The target is a DUF4426 domain-containing protein from Betaproteobacteria: MPRLISRSLALLALFALATSAPAAGNLAPQTSSQSSVTVKVTPQSLAGAEWAFELVFDTHTQDLKDEPLNSAVLVVDGGAPSAATDWKGDAPGGHHRKGVLRFKAPPGSAANVELRLKRPAESAPRVFRWQLR

The starting binder is a nanobody, numbered sequentially along its chain: QVQLQESGGGLVQAGGSLRLSCAVSGITFRLYLMYWYRQAPGKQRELVAIINLGGRTSYADSAKGRFTISRDNTKNTVYLQMDNLKPEDTAVYYCNAFGFEGDYWGQGTQVTVSS

Structure prediction before any mutation:
């Protein structure tokens, strides 16, 4: 029965296509939950002259006084850290804050992107990573 | 090895001024954000001031208008000028370097403000 061999090959091809990660997974939100504060970082744009990251802070217990413009660095492919150039978001305070943090795009193509964020009450940084290639 | 060495603390009367220094070695200082934190007895450590790679500053509400953070990249040193000191400013003050490969802390310097 040669038809069984053909169906097996088609199933393997479907599984191979199903296991390939979509390009959207390389820019998936990264979440850090510790010290009763959840931070979610979503790259909005990693193209053009400016890169943009949405930050969402959530807590039930703290007054969120972060100033992301002055407390984050971007590291690309192990290079020199960059300071943020702009923050447009919710004012300091409250239990829920959302905004967009911007950086100058590094020259050339990027493989590994790391955003490091120092929260004022925390002794260790929060680190968010994306592998673009 | 990375070292952060605070100095300039001490006893001062209310209304007085102090200037803290933090000398940094073992890192490329200009590539680090610099922070001052403080911790009073029985309290959690709290942020006082930030100065970023480009010299932009921000302050906790308790420090605004009285404290000034600055840095000298030629001396690898961050400063905290504290004016109009109050008894509630009594704490151990820590400098902190945050950047590429690390999050480094000094040992702290005591500031005591008497009424």

All structures and effects on binding described here are computed, and none has been tested by experiment.

The first candidate changes Phe98 to Arg in the binder's CDR3 loop. With this change, the predicted association with the target deteriorates sharply. The phenylalanine ring lies against target Arg116, Leu117, Lys118 and Pro125, whereas the arginine variant cannot be placed on the target with confidence. A likely reason is that it gives up a broad nonpolar face and brings a positive charge next to two others. The starting design remains the parent sequence, on which the next change is made.

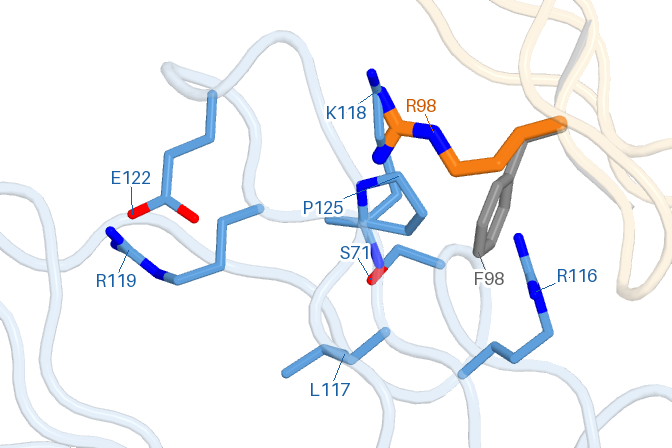
Phe98 (gray) to Arg (orange), laid onto the parent's pose, with target residues in blue, including Arg116, Leu117, Lys118 and Pro125. Here and below, any dashes link polar atoms that lie close in one sampled model; the discussion ignores those that don't recur across predictions.

Glu101 to Ser, also in CDR3, renders the modeled binder stickier toward the target. The glutamate has no lasting contact, while the serine grazes target Arg116, and the binder's neighboring Phe100 gains a contact with target Gly79. So light a touch hardly explains the gain, but a smaller side chain may let the loop settle more comfortably. Ser101 enters the parent sequence.

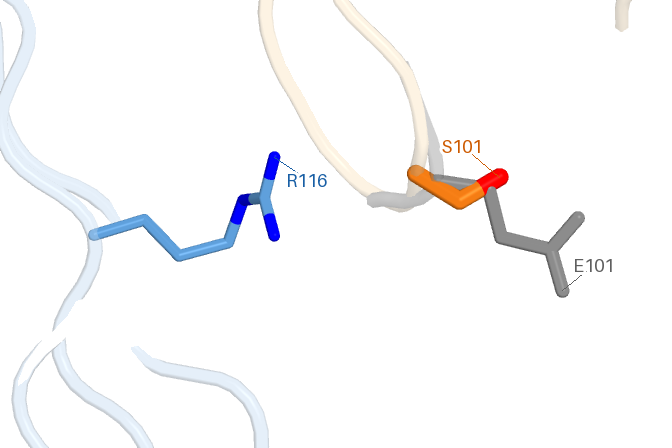
Glu101 to Ser, beside target Arg116.

Met34 to Leu, in CDR1, moves predicted binding essentially nowhere. Neither residue keeps a contact with the target. This position usually points into the core of a nanobody, where an exchange of similar hydrophobic side chains need not disturb the binding surface. The parent sequence keeps Met34.

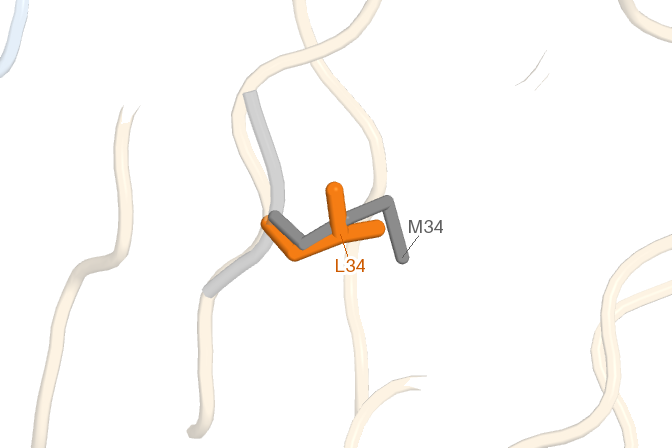
Met34 to Leu, with no target residue near enough to be drawn.

With Leu33 to Ser in CDR1, the association seems to improve in the model. Leucine rests on target Ser71 and Val73, whereas serine only brushes Asn70 and Val73. Elsewhere, binder Asn52 now packs against target Asn70, and binder Asp61 forms a salt bridge with target Lys65. Two hydrogen bonds disappear, from binder Asn96 to target Lys118 and from binder Trp105 to the backbone of target Ser123. These scattered shifts suggest that removing bulk lets the whole binder seat itself differently. Ser33 is carried forward.

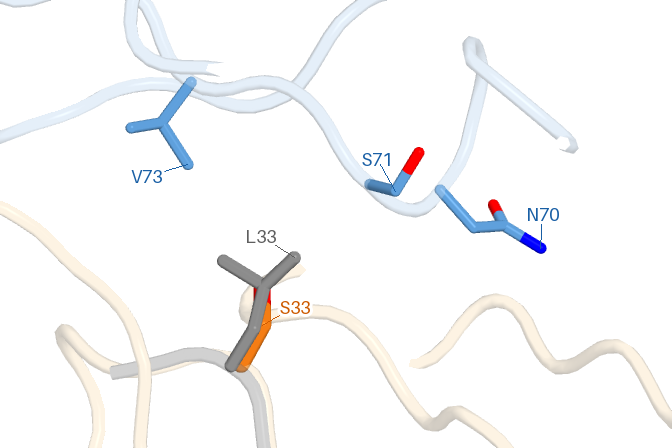
Leu33 to Ser, with target Asn70, Ser71 and Val73.

In CDR2, Ile50 to Gln is predicted to render the binder less sticky. Isoleucine presses against target Asn70. Glutamine instead makes a hydrogen bond to that residue's backbone, but binder Asn52 loses its own hydrogen bond to Asn70. The new bond thus comes at the price of an existing bond and a packing contact, apparently a poor exchange. Ile50 stays.

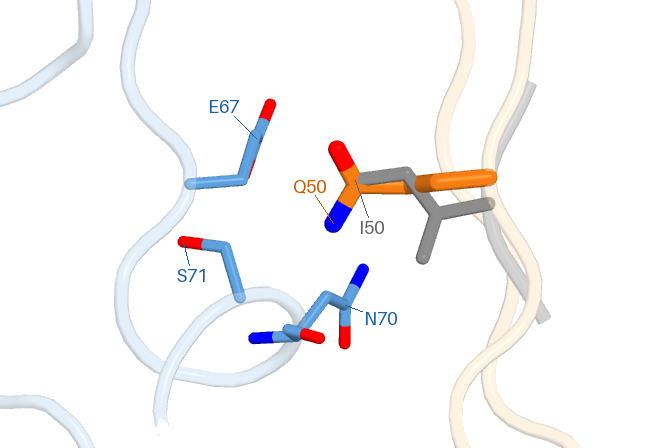
Ile50 to Gln, with target Glu67, Asn70 and Ser71.

Leu31 to Tyr, in CDR1, pushes predicted binding upward. Leucine reaches only Pro81 in a target loop, while tyrosine covers both Ala80 and Pro81. Binder Leu53 also gains a contact with target Val73, although the salt bridge from binder Asp61 to target Lys65 is lost. Aromatic rings often stack well on proline, and the wider coverage of this loop probably accounts for the benefit. Tyr31 joins Ser33 and Ser101 in the parent sequence.

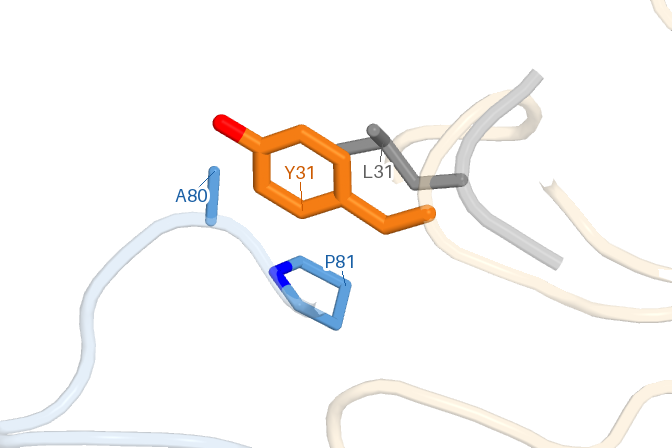
Leu31 to Tyr, with target Ala80 and Pro81.

The next candidate changes Ser33 to Leu, restoring the original CDR1 residue, and the modeled association deteriorates. In place of serine's light touch on target Asn70 and Val73, leucine again rests on Ser71 and Val73, while binder Phe98 loses its contact with Val73. Leucine may therefore compete with the ring for this patch of the target. Serine is preferred with either Leu31 or Tyr31 nearby, and it is retained.

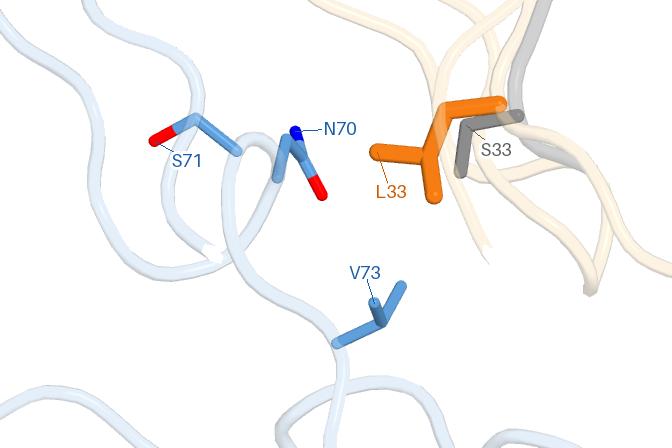
Ser33 to Leu, with target Asn70, Ser71 and Val73.

In the model, Gly99 to Arg in CDR3 renders the binder far less sticky. The glycine backbone forms a hydrogen bond with target Arg116, but no reliable bound arrangement emerges for the variant. Having no side chain, glycine can approach closely and adopt backbone angles that other residues resist. Arginine plausibly crowds this approach and repels Arg116 as well. The parent sequence is unchanged.

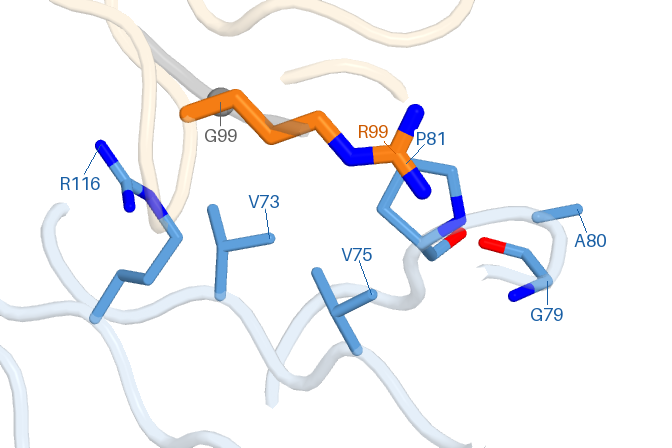
Gly99 to Arg, laid onto the parent's pose, with target residues including Val73, Val75, Pro81 and Arg116.

Met34 to Leu, now tried in a CDR1 that carries Tyr31 and Ser33, pushes computed binding neither up nor down to any clear degree. As before, neither side chain engages the target steadily, so the neighboring changes appear to have given this position no new role. Met34 is kept.

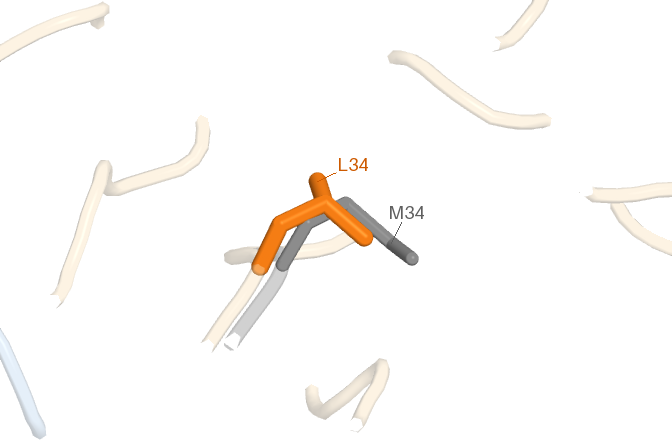
Met34 to Leu, with no target residue within drawing distance.

With Arg30 to Ser, also in CDR1, the predicted association holds about level. Neither the long, charged arginine nor the short, neutral serine makes a persistent contact with the target. A residue can evidently adjoin a contact position such as binder Tyr31 and contribute little itself. The change is not adopted.

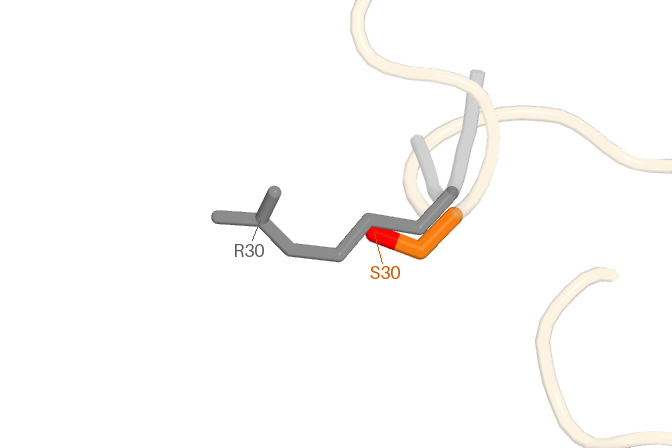
Arg30 to Ser, with no target residue close enough to appear.

Phe98 to Leu, in CDR3, leaves the modeled binder less sticky. In the parent sequence the ring spans target Val73, Arg116, Leu117, Lys118 and Pro125, and of these leucine keeps only Pro125. Binder Asp61 regains its salt bridge with target Lys65, and binder Trp105 meets target Ser123, without making up the difference. Hydrophobicity alone seems insufficient here: a flat ring is probably better suited to lie along the carbon stems of arginine and lysine. Phe98 stays.

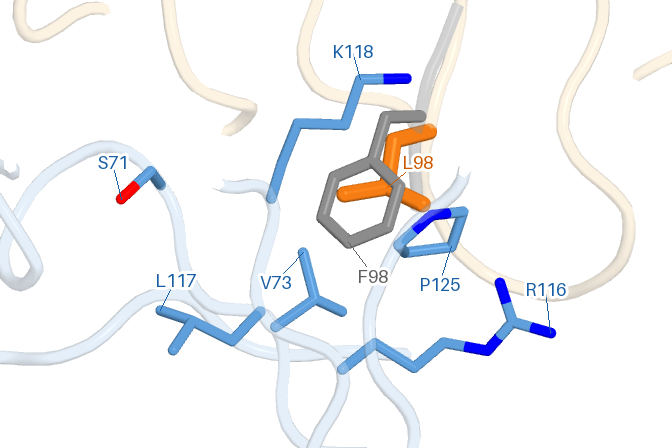
Phe98 to Leu, with target Ser71, Val73, Arg116, Leu117, Lys118 and Pro125.

Tyr31 to Ser, in CDR1, pushes predicted binding steeply downward. Serine still touches target Pro81 but no longer reaches Ala80, and binder Leu53 loses its contact with target Val73. The salt bridge from binder Asp61 to target Lys65 reappears, again without rescuing the candidate. Serine presumably covers much less of the proline than a ring does, so touching the same residue need not mean contributing equally. Tyr31 is retained.

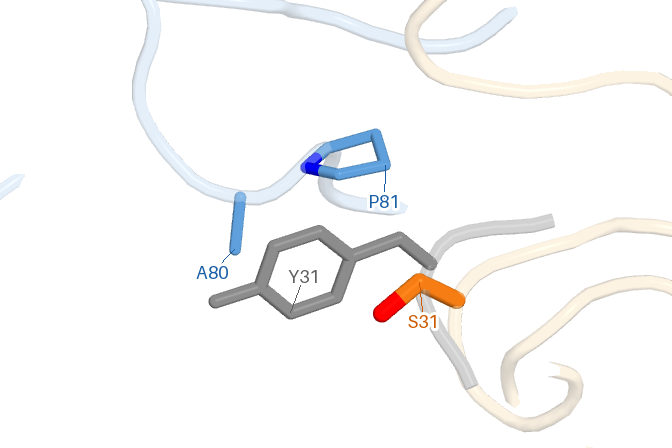
Tyr31 to Ser, with target Ala80 and Pro81.

With Phe100 to His in CDR3, the association seems to hold in the model. Phenylalanine lies against target Val75, Gly78 and Pro81. Histidine keeps the Pro81 contact, gives up Val75, and forms hydrogen bonds to the backbone of Gly78 and Gly79. Glycines leave their backbone accessible to polar partners, and these bonds may offset the lost nonpolar contact. With no clear gain, the parent sequence keeps Phe100.

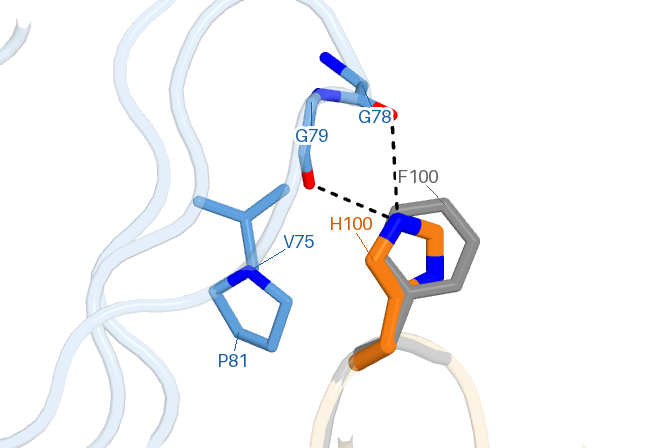
Phe100 to His, with target Val75, Gly78, Gly79 and Pro81.

Ser101 to Leu, in CDR3, is expected to render the binder less sticky. Both residues only skim target Arg116, so the contacts do not explain the loss. Since serine outperforms both glutamate and leucine, a reasonable inference is that this part of the loop suits a small, uncharged polar residue. Ser101 remains.

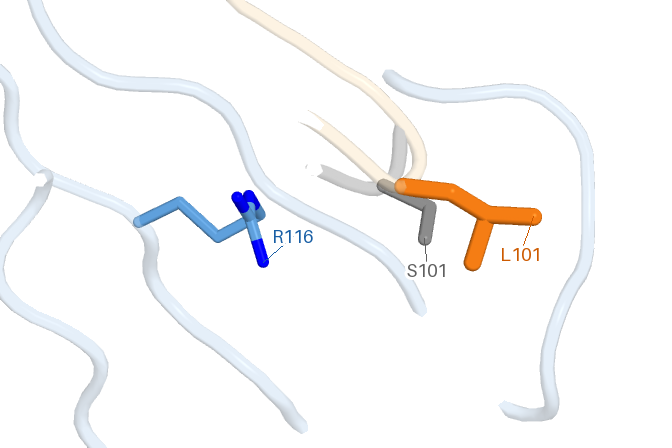
Ser101 to Leu, beside target Arg116.

Phe100 to Arg, in CDR3, leaves predicted binding basically where it was. Arginine preserves the ring's contacts with target Val75 and Pro81, probably through its long carbon stem, and loses the one with Gly78. The residue that is so costly at binder positions 98 and 99 is tolerated here, perhaps because its partners are uncharged. Phe100 is kept.

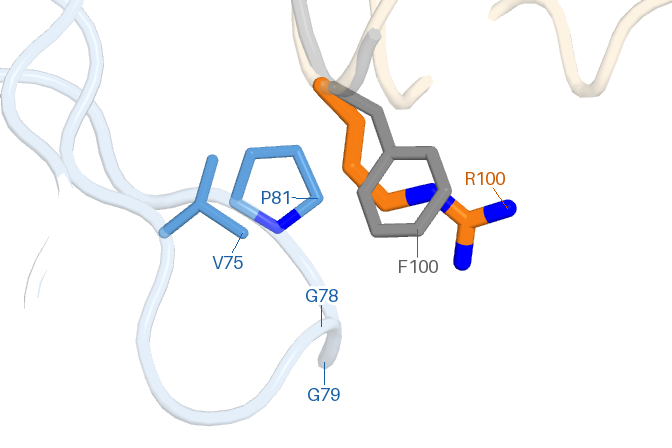
Phe100 to Arg, with target Val75, Gly78, Gly79 and Pro81.

The best design overall combines Leu31 to Tyr, Leu33 to Ser and Glu101 to Ser. It is predicted to bind far better than the starting nanobody, and its interface is modeled with confidence.

Its sequence is: QVQLQESGGGLVQAGGSLRLSCAVSGITFRYYSMYWYRQAPGKQRELVAIINLGGRTSYADSAKGRFTISRDNTKNTVYLQMDNLKPEDTAVYYCNAFGFSGDYWGQGTQVTVSS

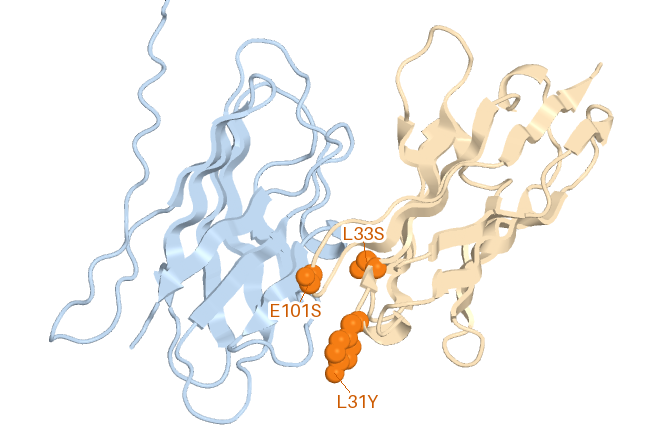
The final complex, with the target in pale blue, the binder in pale orange, and the side chains of Tyr31, Ser33 and Ser101 as orange spheres.

Against this target, the predictions favor a binder with two aromatic anchors. Phe98 covers the strand residues Val73 and Arg116 through Lys118, together with Pro125, while Tyr31 covers the target loop at Ala80 and Pro81. Gly99 is best kept, with its backbone bonded to target Arg116, and so is Ile50, which packs against target Asn70 while binder Asn52 supplies a hydrogen bond. Positions 33 and 101 do best with a small serine. Position 100 is more permissive, accepting phenylalanine, histidine or arginine against target Pro81, and the changes tried at positions 30 and 34 make little difference.

Other modeled contacts support these, although no candidate tests them directly. Binder Tyr35 and Tyr37 lie against target Lys118, which also forms a salt bridge with binder Asp103. Binder Leu53 meets target Val73 and Pro81 through Ala83, and binder Arg56 and Ser58 engage the region around target Asn70.

The predictions disfavor arginine at binder positions 98 and 99, near the target's positive charges, as well as smaller replacements for either aromatic anchor, added bulk at 33 or 101, and glutamine at 50, where a new hydrogen bond displaces an existing one.